Tuning a minibinder against a DUF306 protein

We start with a 69-residue minibinder that lays a short strand and its first helix against a DUF306 domain-containing protein from Actinomycetota.

Here is the target: MRTTRRGAAVFLSLAAILAGCSSAHEERTLAGTSWQLVTIESSDDEQGSTAVPDPTKFTVEFGTDDKAFFQLDCNRGNGGYTVEPSADGSGSVSFGPIATTMMLCPQPSLDQEVATALSNVAGYLFQDDRLHLSLKADGGILTWKPAP

And here is the starting design: QNNFEPIVYGPKAMKVVRAFLKQNGGEVDPAKLMKYLEEKMAETDDEELKEYLADVYEQAKAEYARQNQ

In silico complex, binder last:
Amino acid sequence: MRTTRRGAAVFLSLAAILAGCSSAHEERTLAGTSWQLVTIESSDDEQGSTAVPDPTKFTVEFGTDDKAFFQLDCNRGNGGYTVEPSADGSGSVSFGPIATTMMLCPQPSLDQEVATALSNVAGYLFQDDRLHLSLKADGGILTWKPAP
Amino acid sequence: QNNFEPIVYGPKAMKVVRAFLKQNGGEVDPAKLMKYLEEKMAETDDEELKEYLADVYEQAKAEYARQNQ
């Protein structure tokens, strides 16, 4: 006589429906991505931006193991990275101390300017097919395109 | 001959070591580098810079020892 069932039989169906509706707004993440530097913007310069003549010489690869790898002209570098994402394709990112090889690259080179800027990265924003890395204290922006 | 390429932490230390490379035509003689770094470490009160230069100094010292074994 006490076989009065509550609406308990419906809860499993709702869970399945919710699982199926989540694909329309994938969050973009840094890990597993690679980028080529196209523009350096520096607020210290007042001149606005510098186009990178050969983006293939200035790259960042974000590893899935919290390690980033850099090409800095004729030198290679690495550092740890830490990310605090938000839901809008942006957040904070910082590199730990960056280590590089030290060879004298053909001059002129942006290697020092880019290494200094990378040490000051504080934030990221995905916008269209670009990655924007912002510098602390409004110091500038590094704009990157996807590496092939 | 020698393919000693020191690894340098931080953009300030990188600038210091790059100046050495320019003065020496891109060649890295460990003994000359050690002497240069001793002078540069003595010229600064920036403790982080001194730490990173000391790391390069230890790499040069190890290479010097390797070359003389």

Every structure and binding effect we discuss is computed rather than measured. The binder's P6, V8 and G10 form backbone hydrogen bonds with the target's M102, T100 and I98, respectively. Alongside, its first helix rests on target residues including M102, L104 and Q112. Each mutant is built from, and compared with, the best design so far, which we call the reference.

1. We begin with K15R/R18D/L21A, in the first helix. K15 touches the target's Q112, R18 hydrogen-bonds to it, and L21 lies against target M102 and M103. All told, this mutant is predicted to bind far more weakly. No reliable pose emerges. The charge reversal or the loss of leucine's bulk could be responsible, but we cannot separate the mutations.

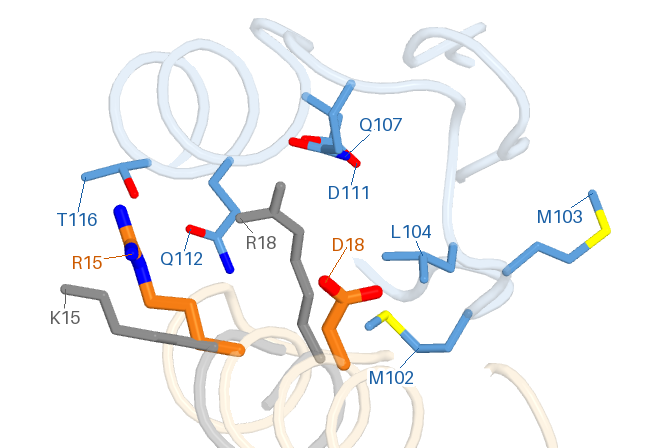
R18D and K15R are overlaid on the reference pose, with old side chains gray, new ones orange, and target residues, including D111 and Q112, blue. The close-ups each come from a single predicted structure, whose polar contacts are dashed; only those that persist from model to model count as bonds in the text.

2. Next is Y9H, on the strand, where tyrosine rests on the target's P97 and A99. Looking at Y9H, the predicted verdict is neutral, so the reference stays. Histidine retains only the A99 contact, suggesting that tyrosine's contact with P97 contributes little.

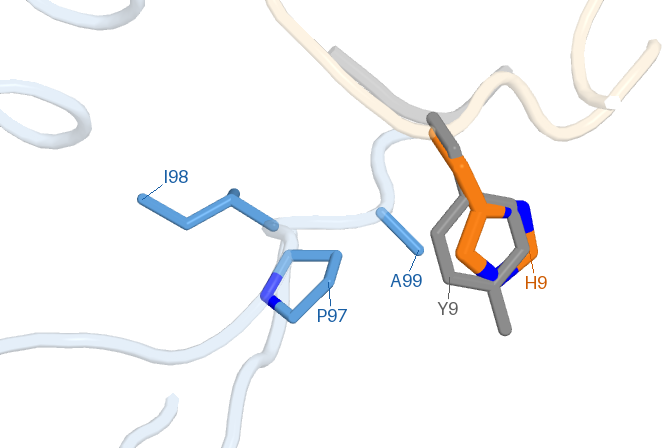
Y9H appears beside target P97, I98 and A99.

3. Y9R replaces that same tyrosine over target P97 and A99. In the model, it renders the binder much stickier toward the target, and this becomes our reference. Arginine keeps both contacts and adds a hydrogen bond to the backbone of P97. Its long stem probably supplies the packing while its tip reaches a carbonyl oxygen.

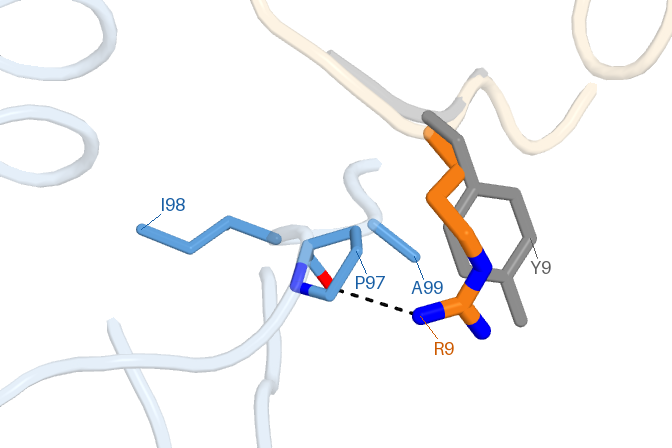
Y9R appears beside target P97, I98 and A99.

4. E5H changes a loop glutamate that leans on the target's M103. All told, the mutant is expected to bind far more weakly. It cannot be placed with confidence, and the original contact does not explain so large a loss.

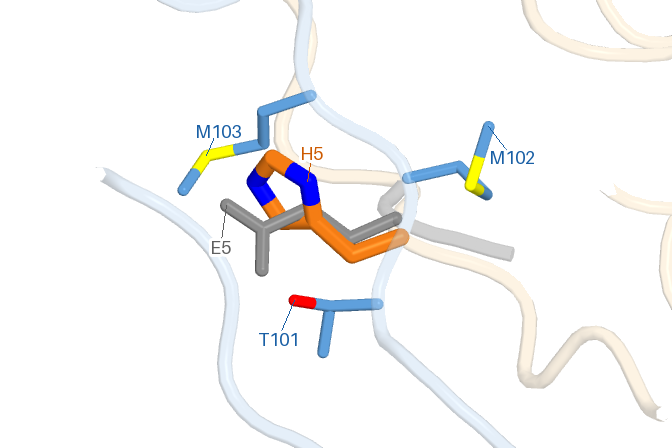
E5H is overlaid on the reference pose near target T101, M102 and M103.

5. Now take R18H. In the current reference, this helix arginine touches target M102 and Q112 and forms a salt bridge with D111. Here the computed verdict is favorable, and we carry R18H forward. Histidine keeps the packing without the salt bridge, while the binder's L21 gains contact with target L104. Perhaps the compact ring lets the helix settle more comfortably.

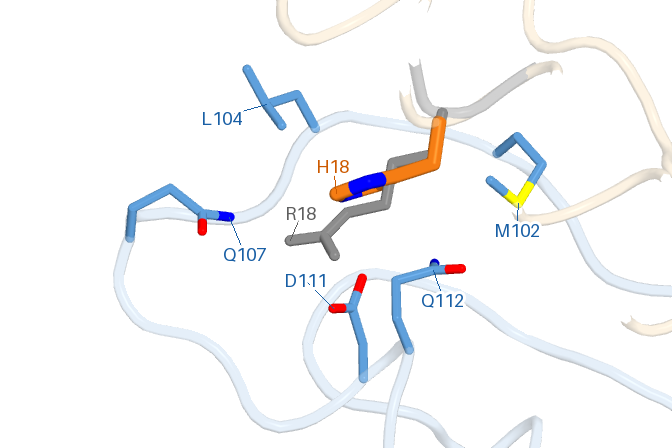
R18H is shown with target M102, L104, D111 and Q112.

6. I7T/K22I/G25K spans strand, helix and loop. I7 only grazes target A99, T100 and T101, while K22 and G25 brush target L104. Together the mutations make the modelled binder stickier, and all three join the reference. T7 now sits against target T100 and I22 against L104 and Q107, while K25 remains peripheral. Target M102 trades the binder's M14 and H18 for P6 and V56, and binder E5 leaves target M103. The fit may be snugger, but no single mutation can claim the credit.

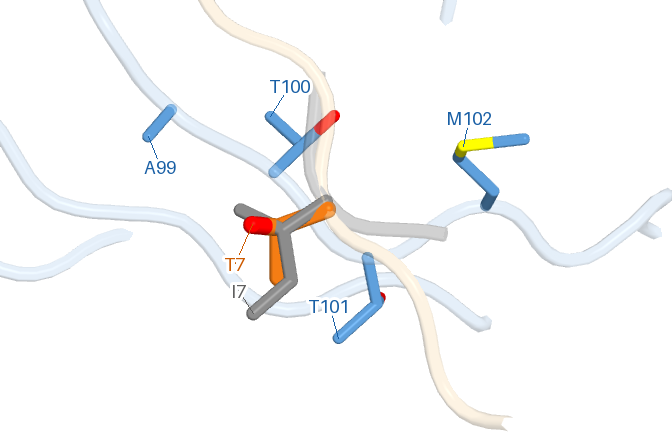
I7T is shown with target A99, T100, T101 and M102.

7. Consider R9Y/M14G/L21P. R9 bonds to the backbone of target P97, M14 covers target I98 and T100, and L21 meets target M102 and L104. All told, predicted binding is far weaker, with no dependable pose. Glycine and proline both tend to destabilize helices, and arginine's hydrogen bond is removed too, so several causes are plausible.

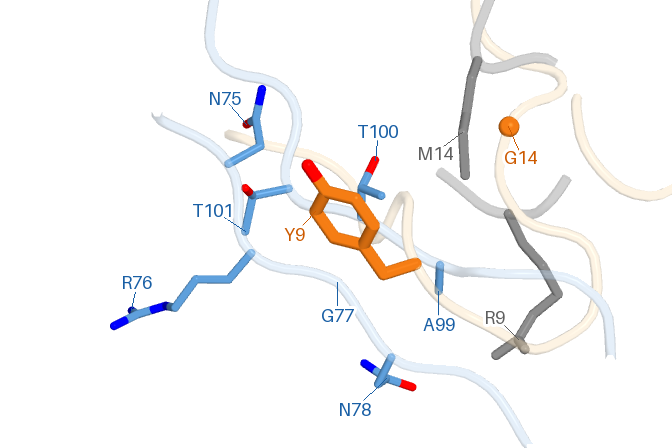
R9Y and M14G are overlaid on the reference pose, with target residues including R76, A99 and T100.

8. In R9E/V17I/H18R, we change the arginine bonded to target P97, a helix valine on target M102, and the histidine on target Q112. The predicted verdict is strongly unfavorable. R18 hydrogen-bonds to target Q107 and Q112 and pairs with D111, and I17 still touches M102. But E9 packs without the backbone bond, and the binder's I22 and Y52 lose contacts. Glutamate cannot donate a hydrogen bond to a carbonyl, which may be part of the cost.

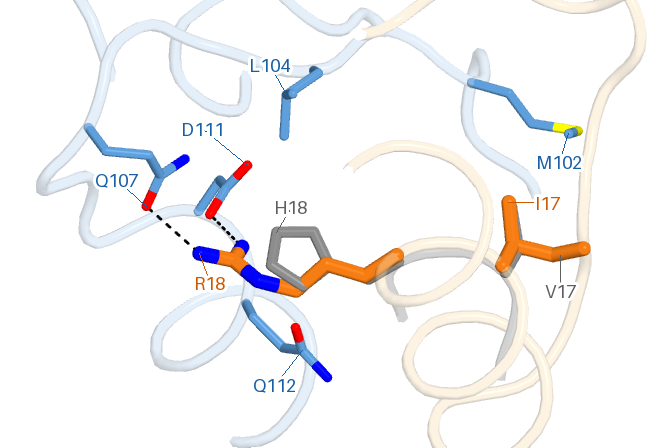
H18R and V17I appear with target M102, Q107, D111 and Q112.

9. M14F puts a ring where the helix methionine meets target I98 and T100. In the prediction, it leaves the binder far less sticky. The binder adopts a different pose, with F14 against target S90, G123, Y124 and L125. The original site probably accommodates a flexible chain more easily than a rigid ring.

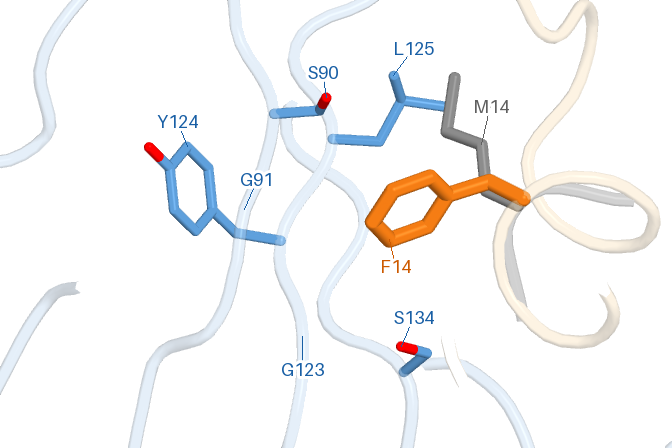
M14F is shown near target S90, G123, Y124 and L125, with the old binder laid onto the new pose.

10. With V8S we return to the strand, where valine pairs with the backbone of target T100 and presses against M102. All told, the computed binding is far weaker, and no convincing pose appears. Serine likely gives up both hydrophobic contact and valine's preference for strands.

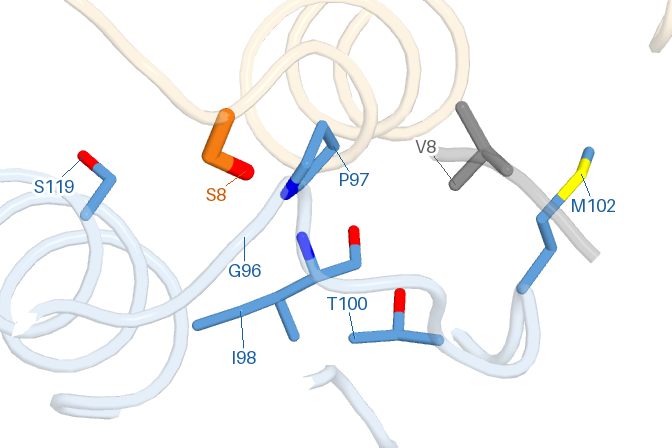
V8S is overlaid on the reference pose near target I98, T100 and M102.

11. G26F changes a loop glycine that only skims target L104. Looking at G26F, the modelled verdict is strongly unfavorable. The binder's placement becomes uncertain. So faint a contact explains little, though the loop may need glycine's flexibility or lack room for a ring.

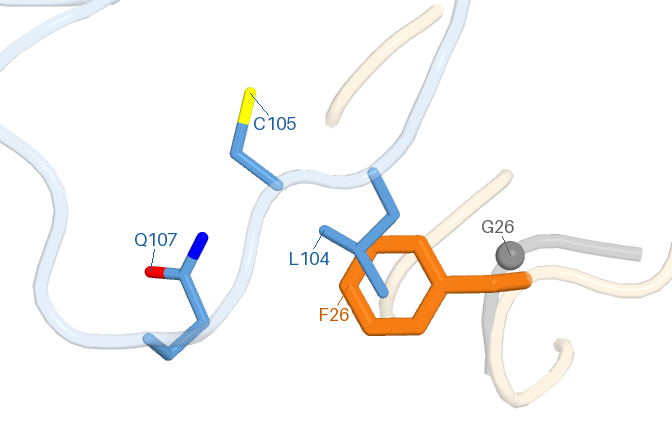
G26F is overlaid on the reference pose near target L104, C105 and Q107.

12. Next comes V8L/M14H/V17I. Both valines touch target M102, and M14 lies on target I98 and T100. The combination is predicted to make the binder much less sticky. L8 and I17 preserve their predecessors' contacts, but H14 reaches only T100, and binder I22 loses target Q107. A polar ring at 14, or crowding from the larger side chains at 8 and 17, could be to blame.

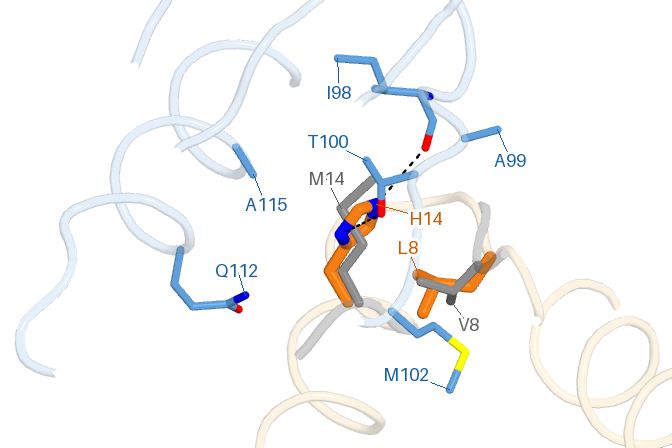
V8L and M14H appear with target I98, T100 and M102.

13. K15E/I22W/Y52V alters a lysine grazing target Q112, the isoleucine on target L104 and Q107, and a third-helix tyrosine on target P97. All told, this mutant is expected to bind far more weakly. With no trustworthy pose, we can only suspect the reversed charge, tryptophan's bulk or the loss of tyrosine's reach.

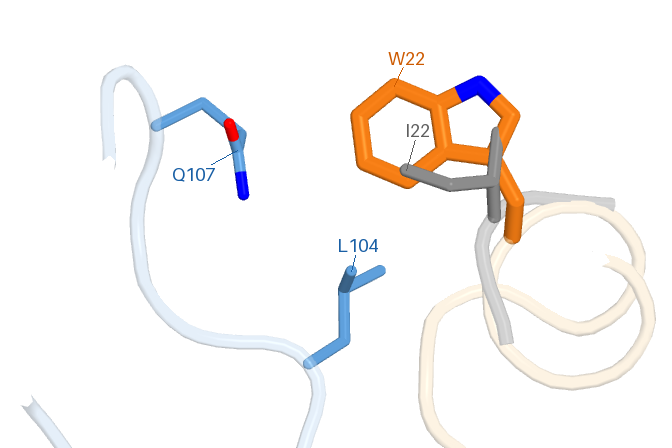
I22W is shown with target L104 and Q107.

14. H18N swaps the ring resting on target Q112 for a small amide. The computed verdict is strongly unfavorable. N18 still touches Q112, but other contacts rearrange: binder M14 trades target I98 for A115, L21 gains target M103, I22 loses target L104, and R9 loses its bond to target P97. Histidine's shape may help align the whole interface.

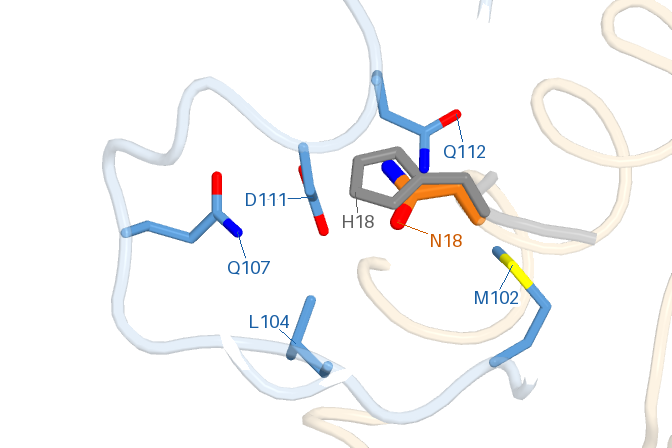
H18N is shown with target M102, L104, D111 and Q112.

15. K25M replaces the loop lysine that just brushes target L104. In the model, it renders the binder far less sticky, with no well-defined pose. The contacts offer no explanation, although a charged residue may suit this edge better than a greasy one.

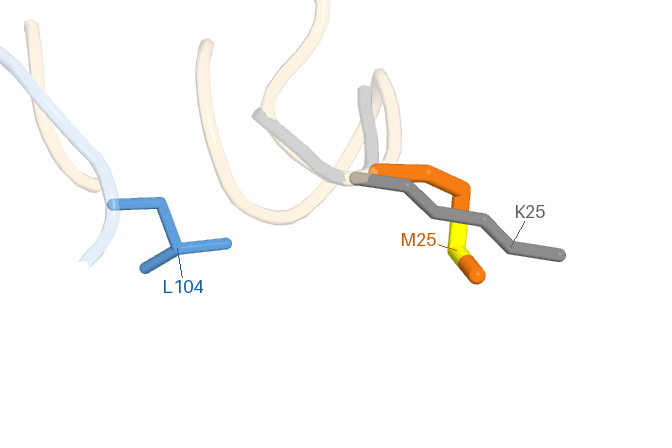
K25M is shown beside target L104.

16. R9F replaces the arginine that lies over target P97 and A99 and bonds to the P97 backbone. All told, predicted binding is far weaker. The pose shifts, F9 finds no consistent partner, and the binder's M14, I22 and Y52 lose contacts. Phenylalanine's side chain cannot donate that hydrogen bond, which fits the idea that it anchors the strand.

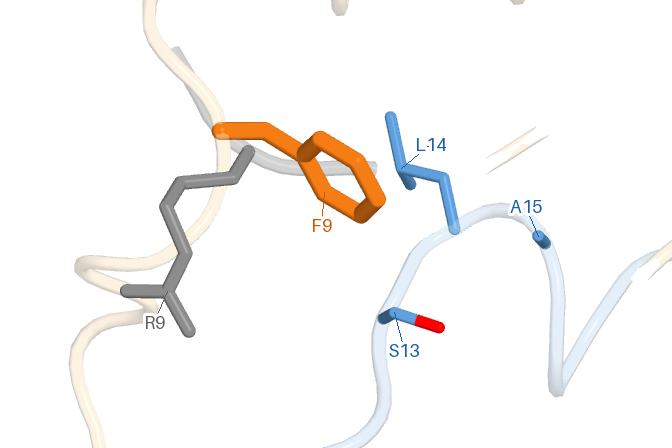
R9F is shown near target S13, L14 and A15, with the old binder laid onto the new pose.

17. V8K changes the strand valine that pairs with target T100 and touches M102. Looking at V8K, the predicted verdict is strongly unfavorable, and no reliable pose emerges. As with serine, a polar side chain probably makes a poor partner for the target's methionine.

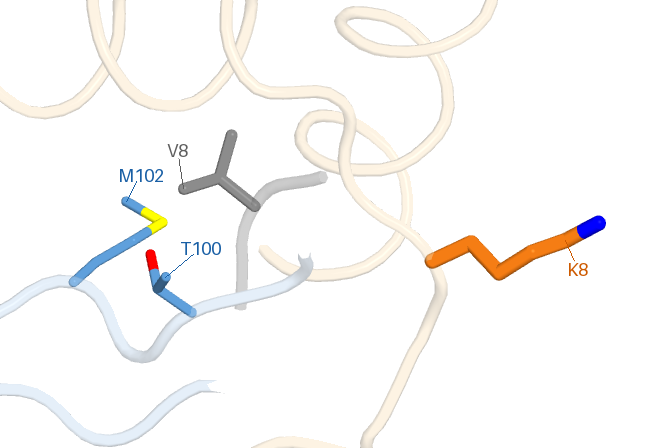
V8K is overlaid on the reference pose near target T100 and M102.

Our best design is therefore mutant 6, which carries I7T/Y9R/R18H/K22I/G25K. It has a confidently modelled interface and is predicted to bind far better than the start.

Here is its sequence: QNNFEPTVRGPKAMKVVHAFLIQNKGEVDPAKLMKYLEEKMAETDDEELKEYLADVYEQAKAEYARQNQ

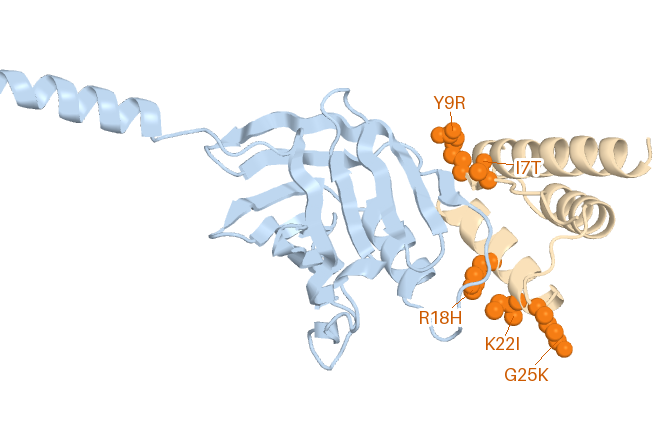
The final complex shows the target in pale blue and the binder in pale orange, with side chains that differ from the start as orange spheres.

So what does this target want from a binder? The predictions favor backbone pairing from binder positions 6, 8 and 10 to target M102, T100 and I98. They favor a compact, hydrophobic valine at 8 and, at 9, an arginine that reaches the backbone of target P97.

Along the binder's helix, they favor flexible methionine at 14 and histidine at 18, even over a salt-bridging arginine. The best design also surrounds target M102 and L104 with hydrophobic V17, L21, I22 and V56, and rests Y52 on target P97, though none of these is tested alone.

The predictions argue against polar side chains at binder position 8, phenylalanine at 9 or 14, and asparagine at 18. They also favor keeping the binder's E5, K25 and G26: these loop residues make little or no contact in the final design, yet the single mutation tried at each, E5H, K25M or G26F, carries a large predicted cost.